Biochemist: A glutamate in an acidic loop of this bacterial acyl carrier protein faces a lysine and an arginine of our starting antibody Fv.

The target is: MTNSQDIAQRVRQVLAQQARLSHDALTLDDTADLYQAGMTSHASVNVMLALEAEFDVEFPDHMLTRAVFASISAITAAVARLTDA

The starting design is: VH: EVQLVQSGAEVKKPGASVKVSCKASGYTGDMTFMHWVRQAPGQGLEWIGGILPIGGITKYRQKFQGRVTMTADTSTSTVYMELSSLRSEDTAVYYCARNARTSDDDDDEGAVKVWGQGTLVTVSS VL: DVQVTQSPSSLSASVGDRVTITCRSSQSPSSKSKITTRSWYLHKPGKAPQLLIYETSNRASGVPDRFSGSGSGTDFTLTISSLQPEDFATYYCMQQRGRTLTFGQGTKVEIK

In silico complex, binder last:
Amino acid sequence: MTNSQDIAQRVRQVLAQQARLSHDALTLDDTADLYQAGMTSHASVNVMLALEAEFDVEFPDHMLTRAVFASISAITAAVARLTDA
Amino acid sequence: EVQLVQSGAEVKKPGASVKVSCKASGYTGDMTFMHWVRQAPGQGLEWIGGILPIGGITKYRQKFQGRVTMTADTSTSTVYMELSSLRSEDTAVYYCARNARTSDDDDDEGAVKVWGQGTLVTVSS
Amino acid sequence: DVQVTQSPSSLSASVGDRVTITCRSSQSPSSKSKITTRSWYLHKPGKAPQLLIYETSNRASGVPDRFSGSGSGTDFTLTISSLQPEDFATYYCMQQRGRTLTFGQGTKVEIK
């Protein structure tokens, strides 16, 4: 399992627990828009906090954007940068 | 271009509370922390805490925990800092500040660059 | 809690002098998976702080190239290569670790 695939799988688990999606986060396309899939702005804050706990990171405030939290692939890319820091 | 505009100067007695506002004009982005920093006369800059307006997530410097409350009204792009149980040592200019962002067309993304004009709070008996 | 110690607390210098101000953090930037950034500010009475340097060595837009920053480990410095009359001000370092800001105590630069 590549580092990126491991991160994405863990991101899916966080979304399944926190994002309140209308679709199954474990099977949702990596590029699907999470807000169109039912994630509210408040749910995105809970997702952010859960990702910080899961990966032992802290998102800098310039990464706290709708674009970063809009898809599994965008979140995975952001987490990968934070874990490489 | 983002500007942060703060409420006017306040004069308070010891034991009172003060609530300072900070309104973002122009485009502000989404999930951006707003920080509060003060400077007492003859002293340096001191971080008080910050708030993420969406969701109301706060982080306060331990020194201020229990006396400070930060809130936000996202419909008006306004953040508030309330400091209670005021003492003479709380006399200071209070600033709000936040990061520059590419959504604001700022080349210095990631830097705390955007500051309000400051609000003088005077606590005297 | 992170502490940032800034030195000197004040200095007097002449126009044209090279000035160096140093800060030291009580935590290494590599100690945990958080982004740590370091910045320098100029502050004049009656004005909001002005960003000079961010991310240790990046000059903010519009800042003259006589201002430079550097750092290694927990130490970081601001250098003014040739002090100008408008550089008479108080300077602060700041470390941001995640969403927490910590300022140094400040350095008042007075022109002789």
């Amino acid at each position: 399992m590549t580092n990126s695939q491991d991160i994405a799988q863990r991101v899916r688990q966080v979304l399944a627990q926190q994002a309140r999606l209308s679709h199954d986060a474990l099977t949702l396309d990596d590029t699907a828009d999470l807000y169109q899939a039912g994630m509210t702005s408040h749910a995105s804050v809970n997702v952010m906090l859960a990702l910080e706990a899961e990966f032992d990171v802290e998102f800098p405030d310039h990464m706290l954007t709708r674009a970063v939290f809009a898809s599994i692939s965008a979140i995975t890319a952001a987490v990968a940068r934070l874990t490489d820091a | 271009e983002v500007q942060l505009v703060q409420s006017g100067a306040e004069v308070k007695k010891p034991g009172a509370s003060v609530k300072v506002s900070c309104k973002a004009s122009g485009y502000t982005g989404d999930m951006t922390f707003m920080h509060w920093v003060r400077q007492a006369p003859g002293q340096g800059l001191e971080w008080i805490g910050g708030i993420l307006p969406i969701g109301g997530i706060t982080k306060y410097r331990q020194k201020f925990q229990g006396r400070v409350t930060m809130t936000a009204d996202t419909s008006t792009s306004t953040v508030y800092m309330e400091l209670s149980s005021l003492r003479s040592e709380d006399t200071a200019v209070y600033y709000c500040a936040r990061n520059a962002r590419t959504s604001d067309d700022d080349d210095d993304e990631g830097a705390v660059k955007v500051w309000g004009q400051g609000t003088l709070v005077t606590v005297s008996s | 809690d992170v502490q940032v110690t800034q030195s000197p607390s004040s200095l007097s210098a002449s126009v044209g002098d090279r000035v160096t101000i140093t800060c030291r953090s009580s935590q290494s930037p590599s100690s945990k998976s958080k982004i740590t950034t370091r910045s320098w500010y100029l502050h004049k009475p009656g004005k909001a702080p002005q960003l000079l340097i961010y991310e240790t060595s990046n000059r903010a837009s519009g800042v003259p190239d006589r201002f430079s920053g550097s750092g290694s480990g927990t130490d970081f410095t601001l250098t003014i290569s040739s002090l100008q009359p408008e550089d008479f001000a108080t300077y602060y370092c700041m470390q941001q670790r995640g969403r927490t800001l910590t300022f140094g105590q400040g350095t008042k630069v007075e022109i002789k």

How should I read the mutants?

Structural biologist: Structures and outcomes alike are computed, not measured, with each mutation's effect inferred from how a prediction rates the interface. H: and L: mark the antibody's heavy and light chains, target residues have no prefix, and numbering is sequential along each chain. Your glutamate is E58.

Biochemist: Take H:M31F+L:S33R+L:T37Y. H:M31 rests against V45, L64 and F69, L:S33 meets V57, and L:T37 has no steady partner. What happens?

Structural biologist: A large predicted gain makes this the running best. The phenylalanine additionally reaches S44, M48 and T65. The arginine hydrogen-bonds to the backbones of F55, E58 and L82, while the tyrosine lies against P60 and bonds to H62. Both chains seem to fit more fully, though the credit can't be divided.

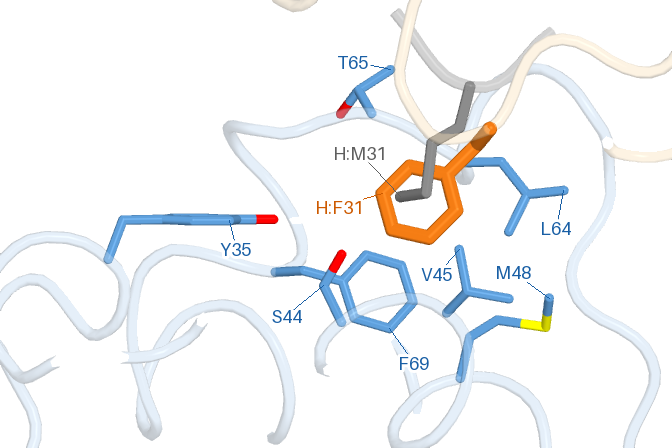
H:M31F is shown with the old side chain gray, the new one orange and target residues, including M48, L64 and F69, blue. Dashes in these pictures mark polar contacts in a single prediction; a bond that most other predictions lack is treated as absent in the text.

Biochemist: What about H:F31M+L:Y37S, removing the rings from that hydrophobic patch and from P60 and H62?

Structural biologist: It comes out behind in the prediction. Methionine keeps only L64 and F69, and serine finds no lasting contact. Reduced coverage at either site could be responsible.

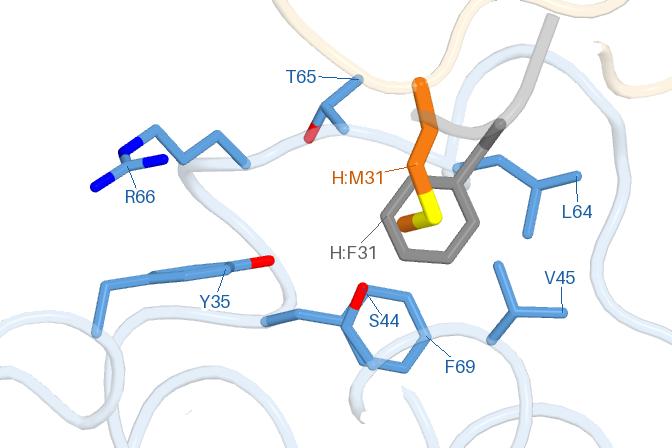
H:F31M is shown near V45, L64 and F69.

Biochemist: And H:I54A+H:R101L+L:R99L? The isoleucine touches S41, H42 and V45, H:R101 bonds to the D61 backbone, and L:R99 pairs with E52.

Structural biologist: Predicted binding is reduced. Alanine retains just S41, H:L101 meets H62 and T65, and L:L99 meets D61. Leucine's packing probably can't replace arginine's polar bonds, though trimming the isoleucine may also cost something.

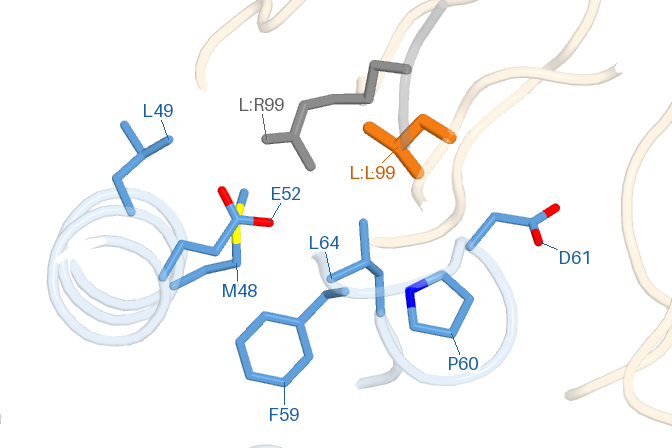
L:R99L is shown with E52, F59 and D61.

Biochemist: H:D30 hydrogen-bonds to S41, beside H:F31 on the hydrophobic patch. How does H:D30P+H:F31M fare?

Structural biologist: Predicted binding is essentially unchanged, so the running best stays. Proline still touches S41, and methionine covers S44, M48, L64 and F69. Neither that hydrogen bond nor the ring appears indispensable.

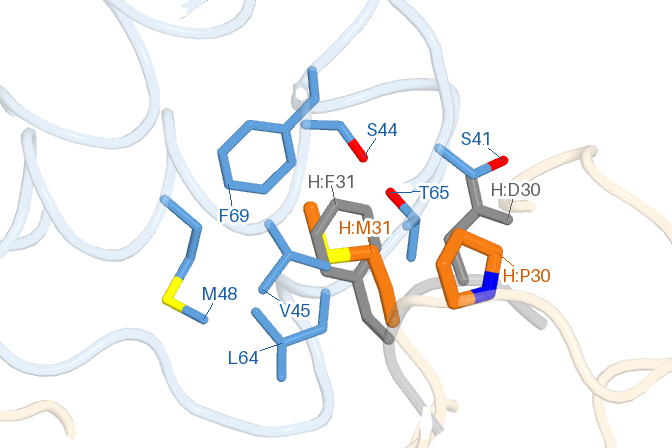
H:D30P+H:F31M is shown with S41, M48, L64 and F69.

Biochemist: In H:R101Q+L:I35L, the original arginine bonds to the D61 backbone and the isoleucine grazes P60 and L82. The result?

Structural biologist: The modelled interaction gets much weaker. Leucine settles against P60, M63, R81 and L82, but glutamine holds nothing steadily, and H:D104 leaves R66. Those heavy-chain losses may outweigh the extra packing.

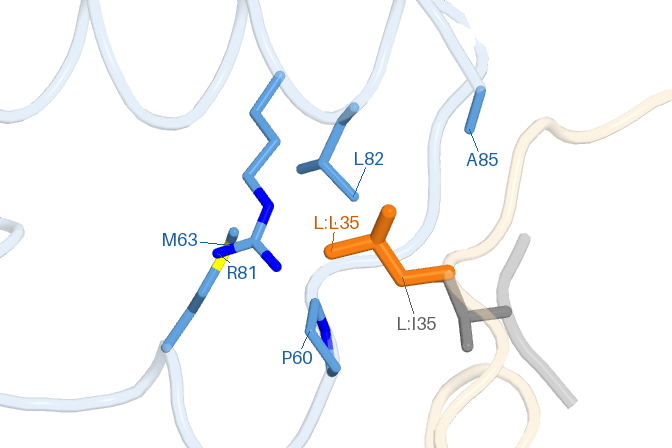
L:I35L is shown among P60, M63, R81 and L82.

Biochemist: How about H:D105F+L:K34G+L:G98M? L:K34 touches E58 and forms a salt bridge with D56, while H:D105 only brushes R66, as L:G98 does E58.

Structural biologist: That is a predicted loss. Methionine engages E58, but glycine makes no stable contact and phenylalanine merely skims A67. Removing a positive charge beside the acidic loop is one plausible cause.

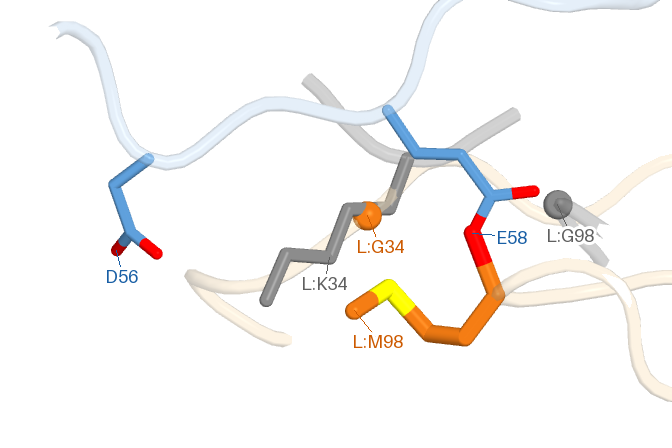
L:K34G+L:G98M is shown beside D56 and E58.

Biochemist: L:K32 leans on L82 and pairs with D84, and L:R97 hardly reaches E58. What does L:K32M+L:R97N do?

Structural biologist: It is predicted to weaken binding sharply. Methionine loses both of the lysine's partners, and asparagine stays marginal. Both mutations remove positive charge, which presumably suits this acidic surface.

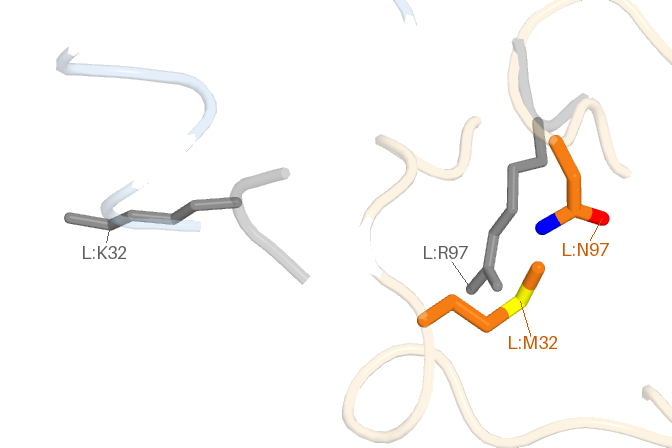
L:K32M+L:R97N is shown with the old binder laid onto the new pose and no target residue close enough to draw.

Biochemist: And H:F31E+L:R97A, changing the ring on the hydrophobic patch and that same arginine near E58?

Structural biologist: The modelled interaction gets weaker. Glutamate only grazes L64, H:D30 loses S41, and alanine remains at the fringe of E58. A carboxylate is probably a poor match for nonpolar side chains.

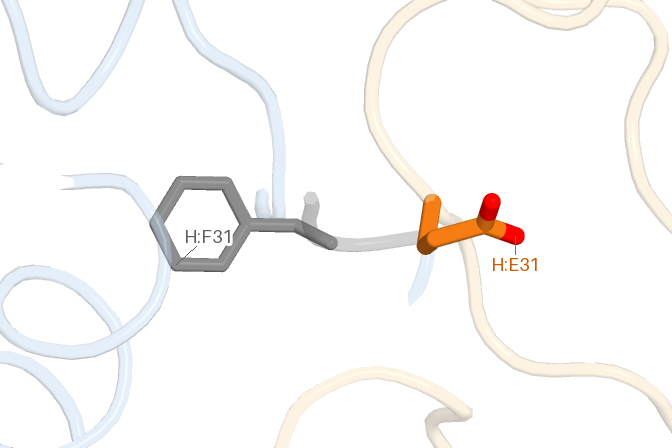
H:F31E is shown with the old binder laid onto the new pose and no target residue within drawing range.

Biochemist: Consider H:F31P+L:R33Q. Besides that ring, it replaces the arginine bonded to the F55, E58 and L82 backbones.

Structural biologist: It falls far behind in the prediction. Proline scarcely reaches L64, and glutamine only brushes D56 through E58 and L82. Both sites appear to loosen at once.

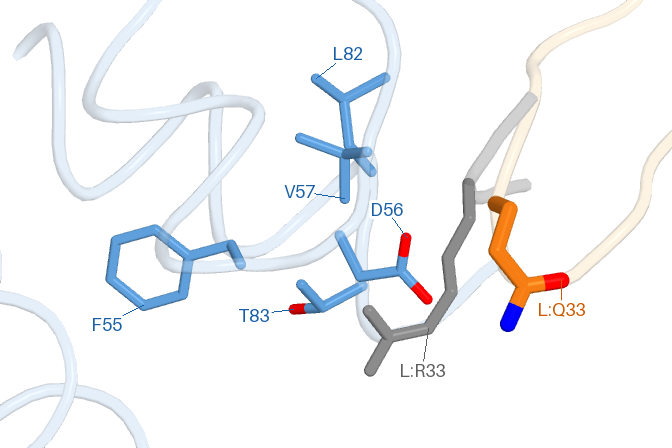
L:R33Q is shown with F55, V57 and L82.

Biochemist: With the same contacts at stake, what of H:F31M+L:R33P?

Structural biologist: Predicted binding is greatly reduced, and the pose shifts. Methionine retains most of the patch, but proline has no steady contact. It lacks a backbone amide hydrogen, which could disrupt pairing with the target's main chain.

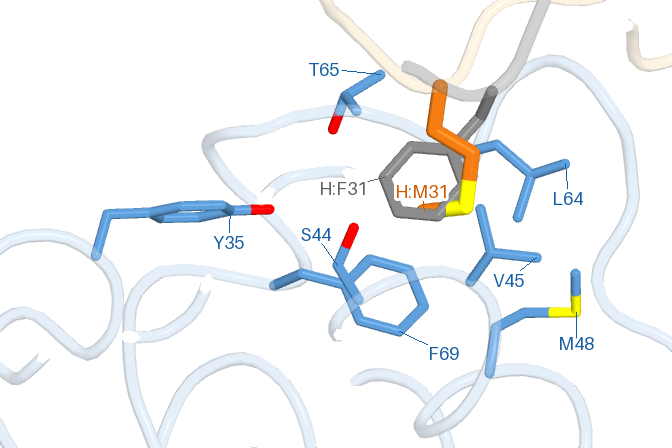
H:F31M is shown with S44, M48, L64 and F69.

Biochemist: And L:R33P+L:Y37T, replacing that backbone-bonded arginine and the tyrosine on P60 and H62?

Structural biologist: The predicted loss is large. Proline only skims the acidic loop and L82, and threonine hardly reaches H62. Light-chain CDR1 seems to lose both hydrogen bonding and packing.

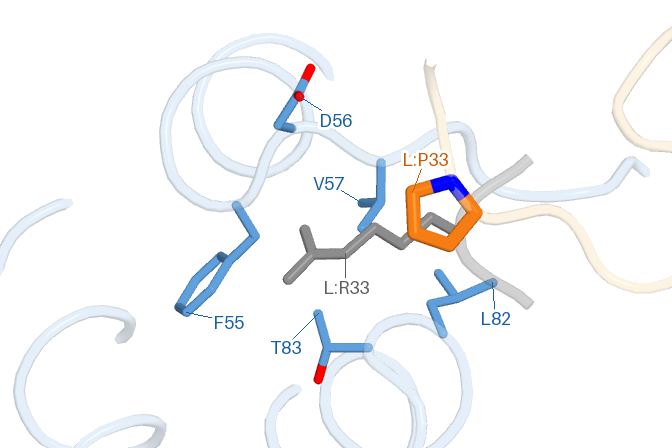
L:R33P is shown near F55, D56 and L82.

Biochemist: What about H:I54A+L:R33N? The isoleucine covers S41, H42 and V45, and the arginine touches V57 and T83 besides making its backbone bonds.

Structural biologist: This mutant comes out behind in the prediction. Alanine just grazes H42 and V45, while asparagine holds only E58, bonding to its backbone. Shorter side chains probably span less of each site.

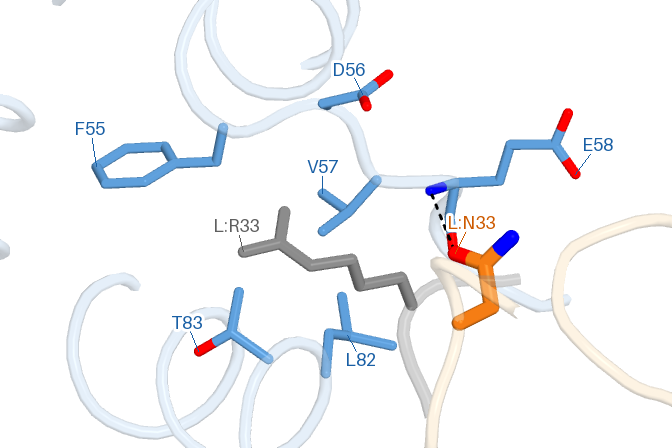
L:R33N is shown with V57, E58 and T83.

Biochemist: H:I57 sits against L49, and H:F31 still covers the patch around L64. How does H:F31M+H:I57V compare?

Structural biologist: Predicted binding is improved, and this becomes the running best. Valine keeps L49, and methionine touches L64, T65 and F69. The contacts don't explain the gain.

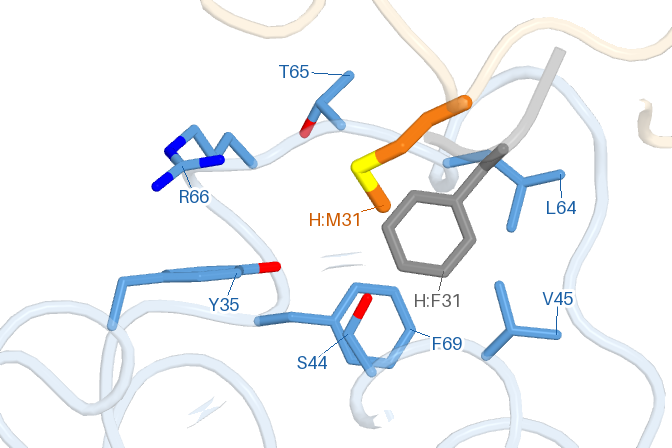
H:F31M is shown beside L64, T65 and F69.

Biochemist: From there, what of H:F33V+H:L52I? The phenylalanine brushes D61, and the leucine lies on V45 and L64.

Structural biologist: The modelled interaction gets stronger, so both mutations join the running best. Valine sits against D61, isoleucine meets M48, and H:D105 gains contact with R66. The beta-branched side chains may seat the heavy chain better, though neither is tested alone.

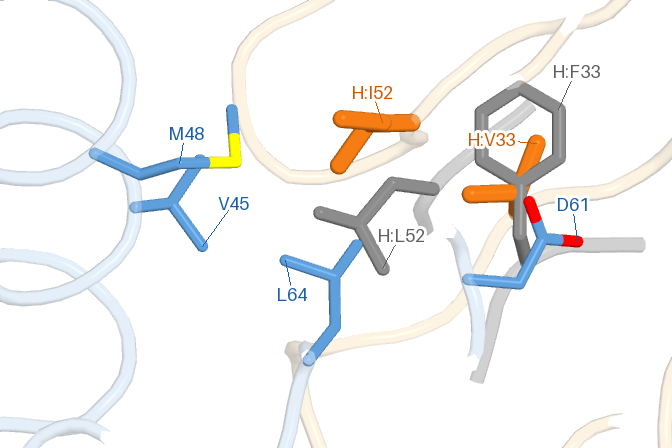
H:F33V+H:L52I is shown with V45, M48, D61 and L64.

Biochemist: H:H35 hydrogen-bonds to D61, and H:G110 lies at the edge of D61 and H62. What happens with H:H35F+H:G110S?

Structural biologist: It is predicted to weaken binding. The pose shifts, phenylalanine has no stable partner, serine only skims H62, and H:K59 loses its salt bridge to E58. Phenylalanine's inability to hydrogen-bond to D61 may contribute.

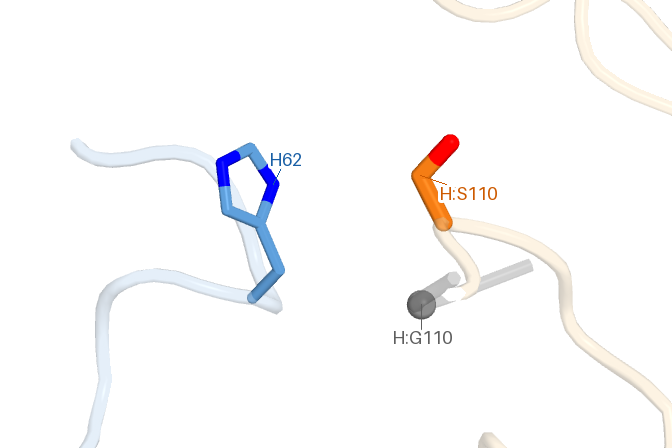
H:G110S is shown near H62, with the old binder laid onto the new pose.

Biochemist: And H:D104F+L:G98I? The aspartate bonds to S41 and the R66 backbone, while the glycine lightly touches E58 through D61.

Structural biologist: Predicted binding drops steeply. Phenylalanine rests on R66 and isoleucine engages E58, but H:V33 and H:H35 both lose D61. The added bulk may disturb the fit around that aspartate.

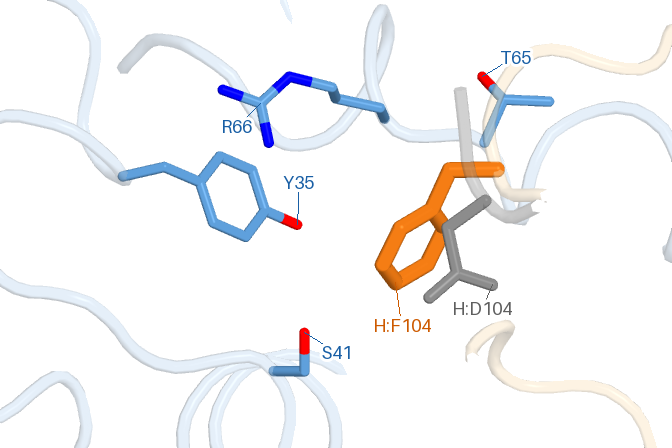
H:D104F is shown with S41, T65 and R66.

Biochemist: H:D104E+L:K34S changes the same partner of S41 and R66, plus the lysine now paired with E58. Where does it land?

Structural biologist: About level in the prediction, so it isn't carried forward. Glutamate makes no steady contact and H:D105 loses R66, while serine hydrogen-bonds to the E58 backbone. That bond may compensate, or the lost contacts may matter little.

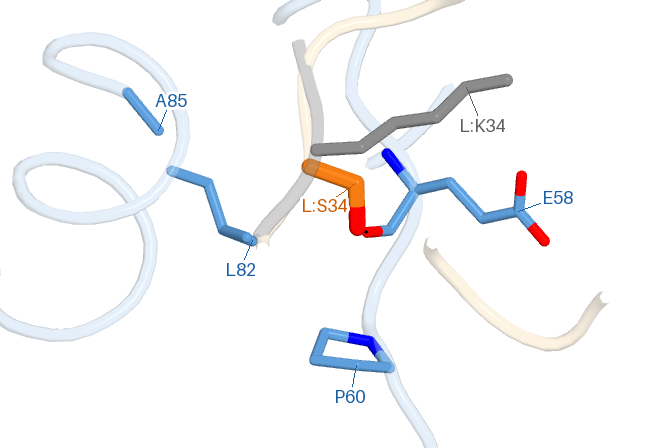
L:K34S is shown with E58, P60 and L82.

Biochemist: What about L:Y37R+L:R99E? The tyrosine lies on P60 and H62, and the arginine pairs with E52 and contacts E58 through P60.

Structural biologist: It comes out far behind in the prediction, with a placement too uncertain for reading contacts. Repulsion between the new glutamate and the acidic site is plausible, but losing the tyrosine could matter too.

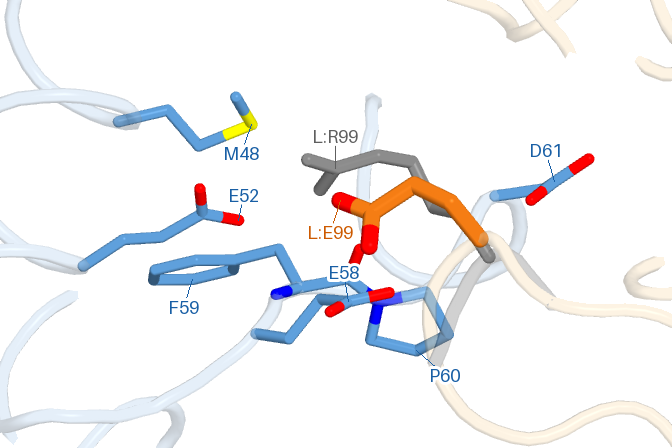
L:R99E is shown near E52, E58 and D61, with the mutant laid onto the earlier design's pose.

Biochemist: Which design is best overall?

Structural biologist: The one carrying H:F33V+H:L52I+H:I57V+L:S33R+L:T37Y, with H:M31 restored. Its predicted binding is far better than the start's, and its interface is confidently modelled.

Its sequence is: VH: EVQLVQSGAEVKKPGASVKVSCKASGYTGDMTVMHWVRQAPGQGLEWIGGIIPIGGVTKYRQKFQGRVTMTADTSTSTVYMELSSLRSEDTAVYYCARNARTSDDDDDEGAVKVWGQGTLVTVSS VL: DVQVTQSPSSLSASVGDRVTITCRSSQSPSSKRKITYRSWYLHKPGKAPQLLIYETSNRASGVPDRFSGSGSGTDFTLTISSLQPEDFATYYCMQQRGRTLTFGQGTKVEIK

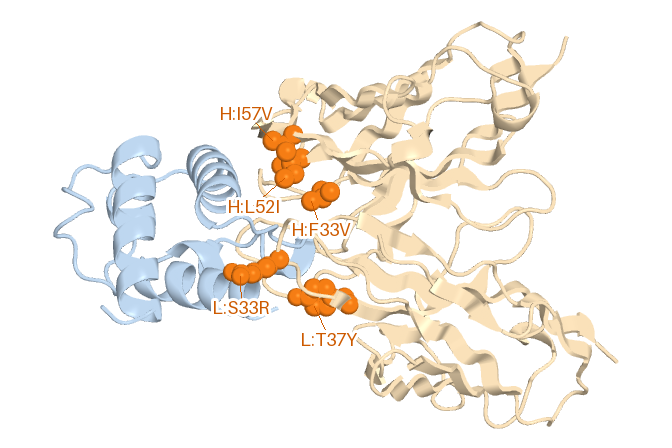
The whole final complex is shown with the target pale blue, the binder pale orange and side chains that differ from the start as orange spheres.

Biochemist: So what does this target want from a binder?

Structural biologist: The predictions favor nonpolar heavy-chain residues against its helices: methionine or phenylalanine at H:31 over L64 and F69, with H:I52, H:I54 and H:V57 on M48, V45 and L49. Around D61 they favor a compact H:V33 and hydrogen-bond donors at H:H35 and H:R101.

Along the acidic loop, they favor a positively charged light-chain surface, with L:R33 bonding to the target's backbone, L:K32 nearby and L:R99 pairing with E52, plus the ring of L:Y37 on P60 and H62. Not every salt bridge looks necessary, since the mutant with serine at L:34 holds level.

They disfavor proline or shorter amides at L:33, glutamate or proline at H:31, an acid at L:99, and bulky residues at L:98 together with the aspartate positions of heavy-chain CDR3. Every mutant combines mutations, so each single-position preference remains an inference.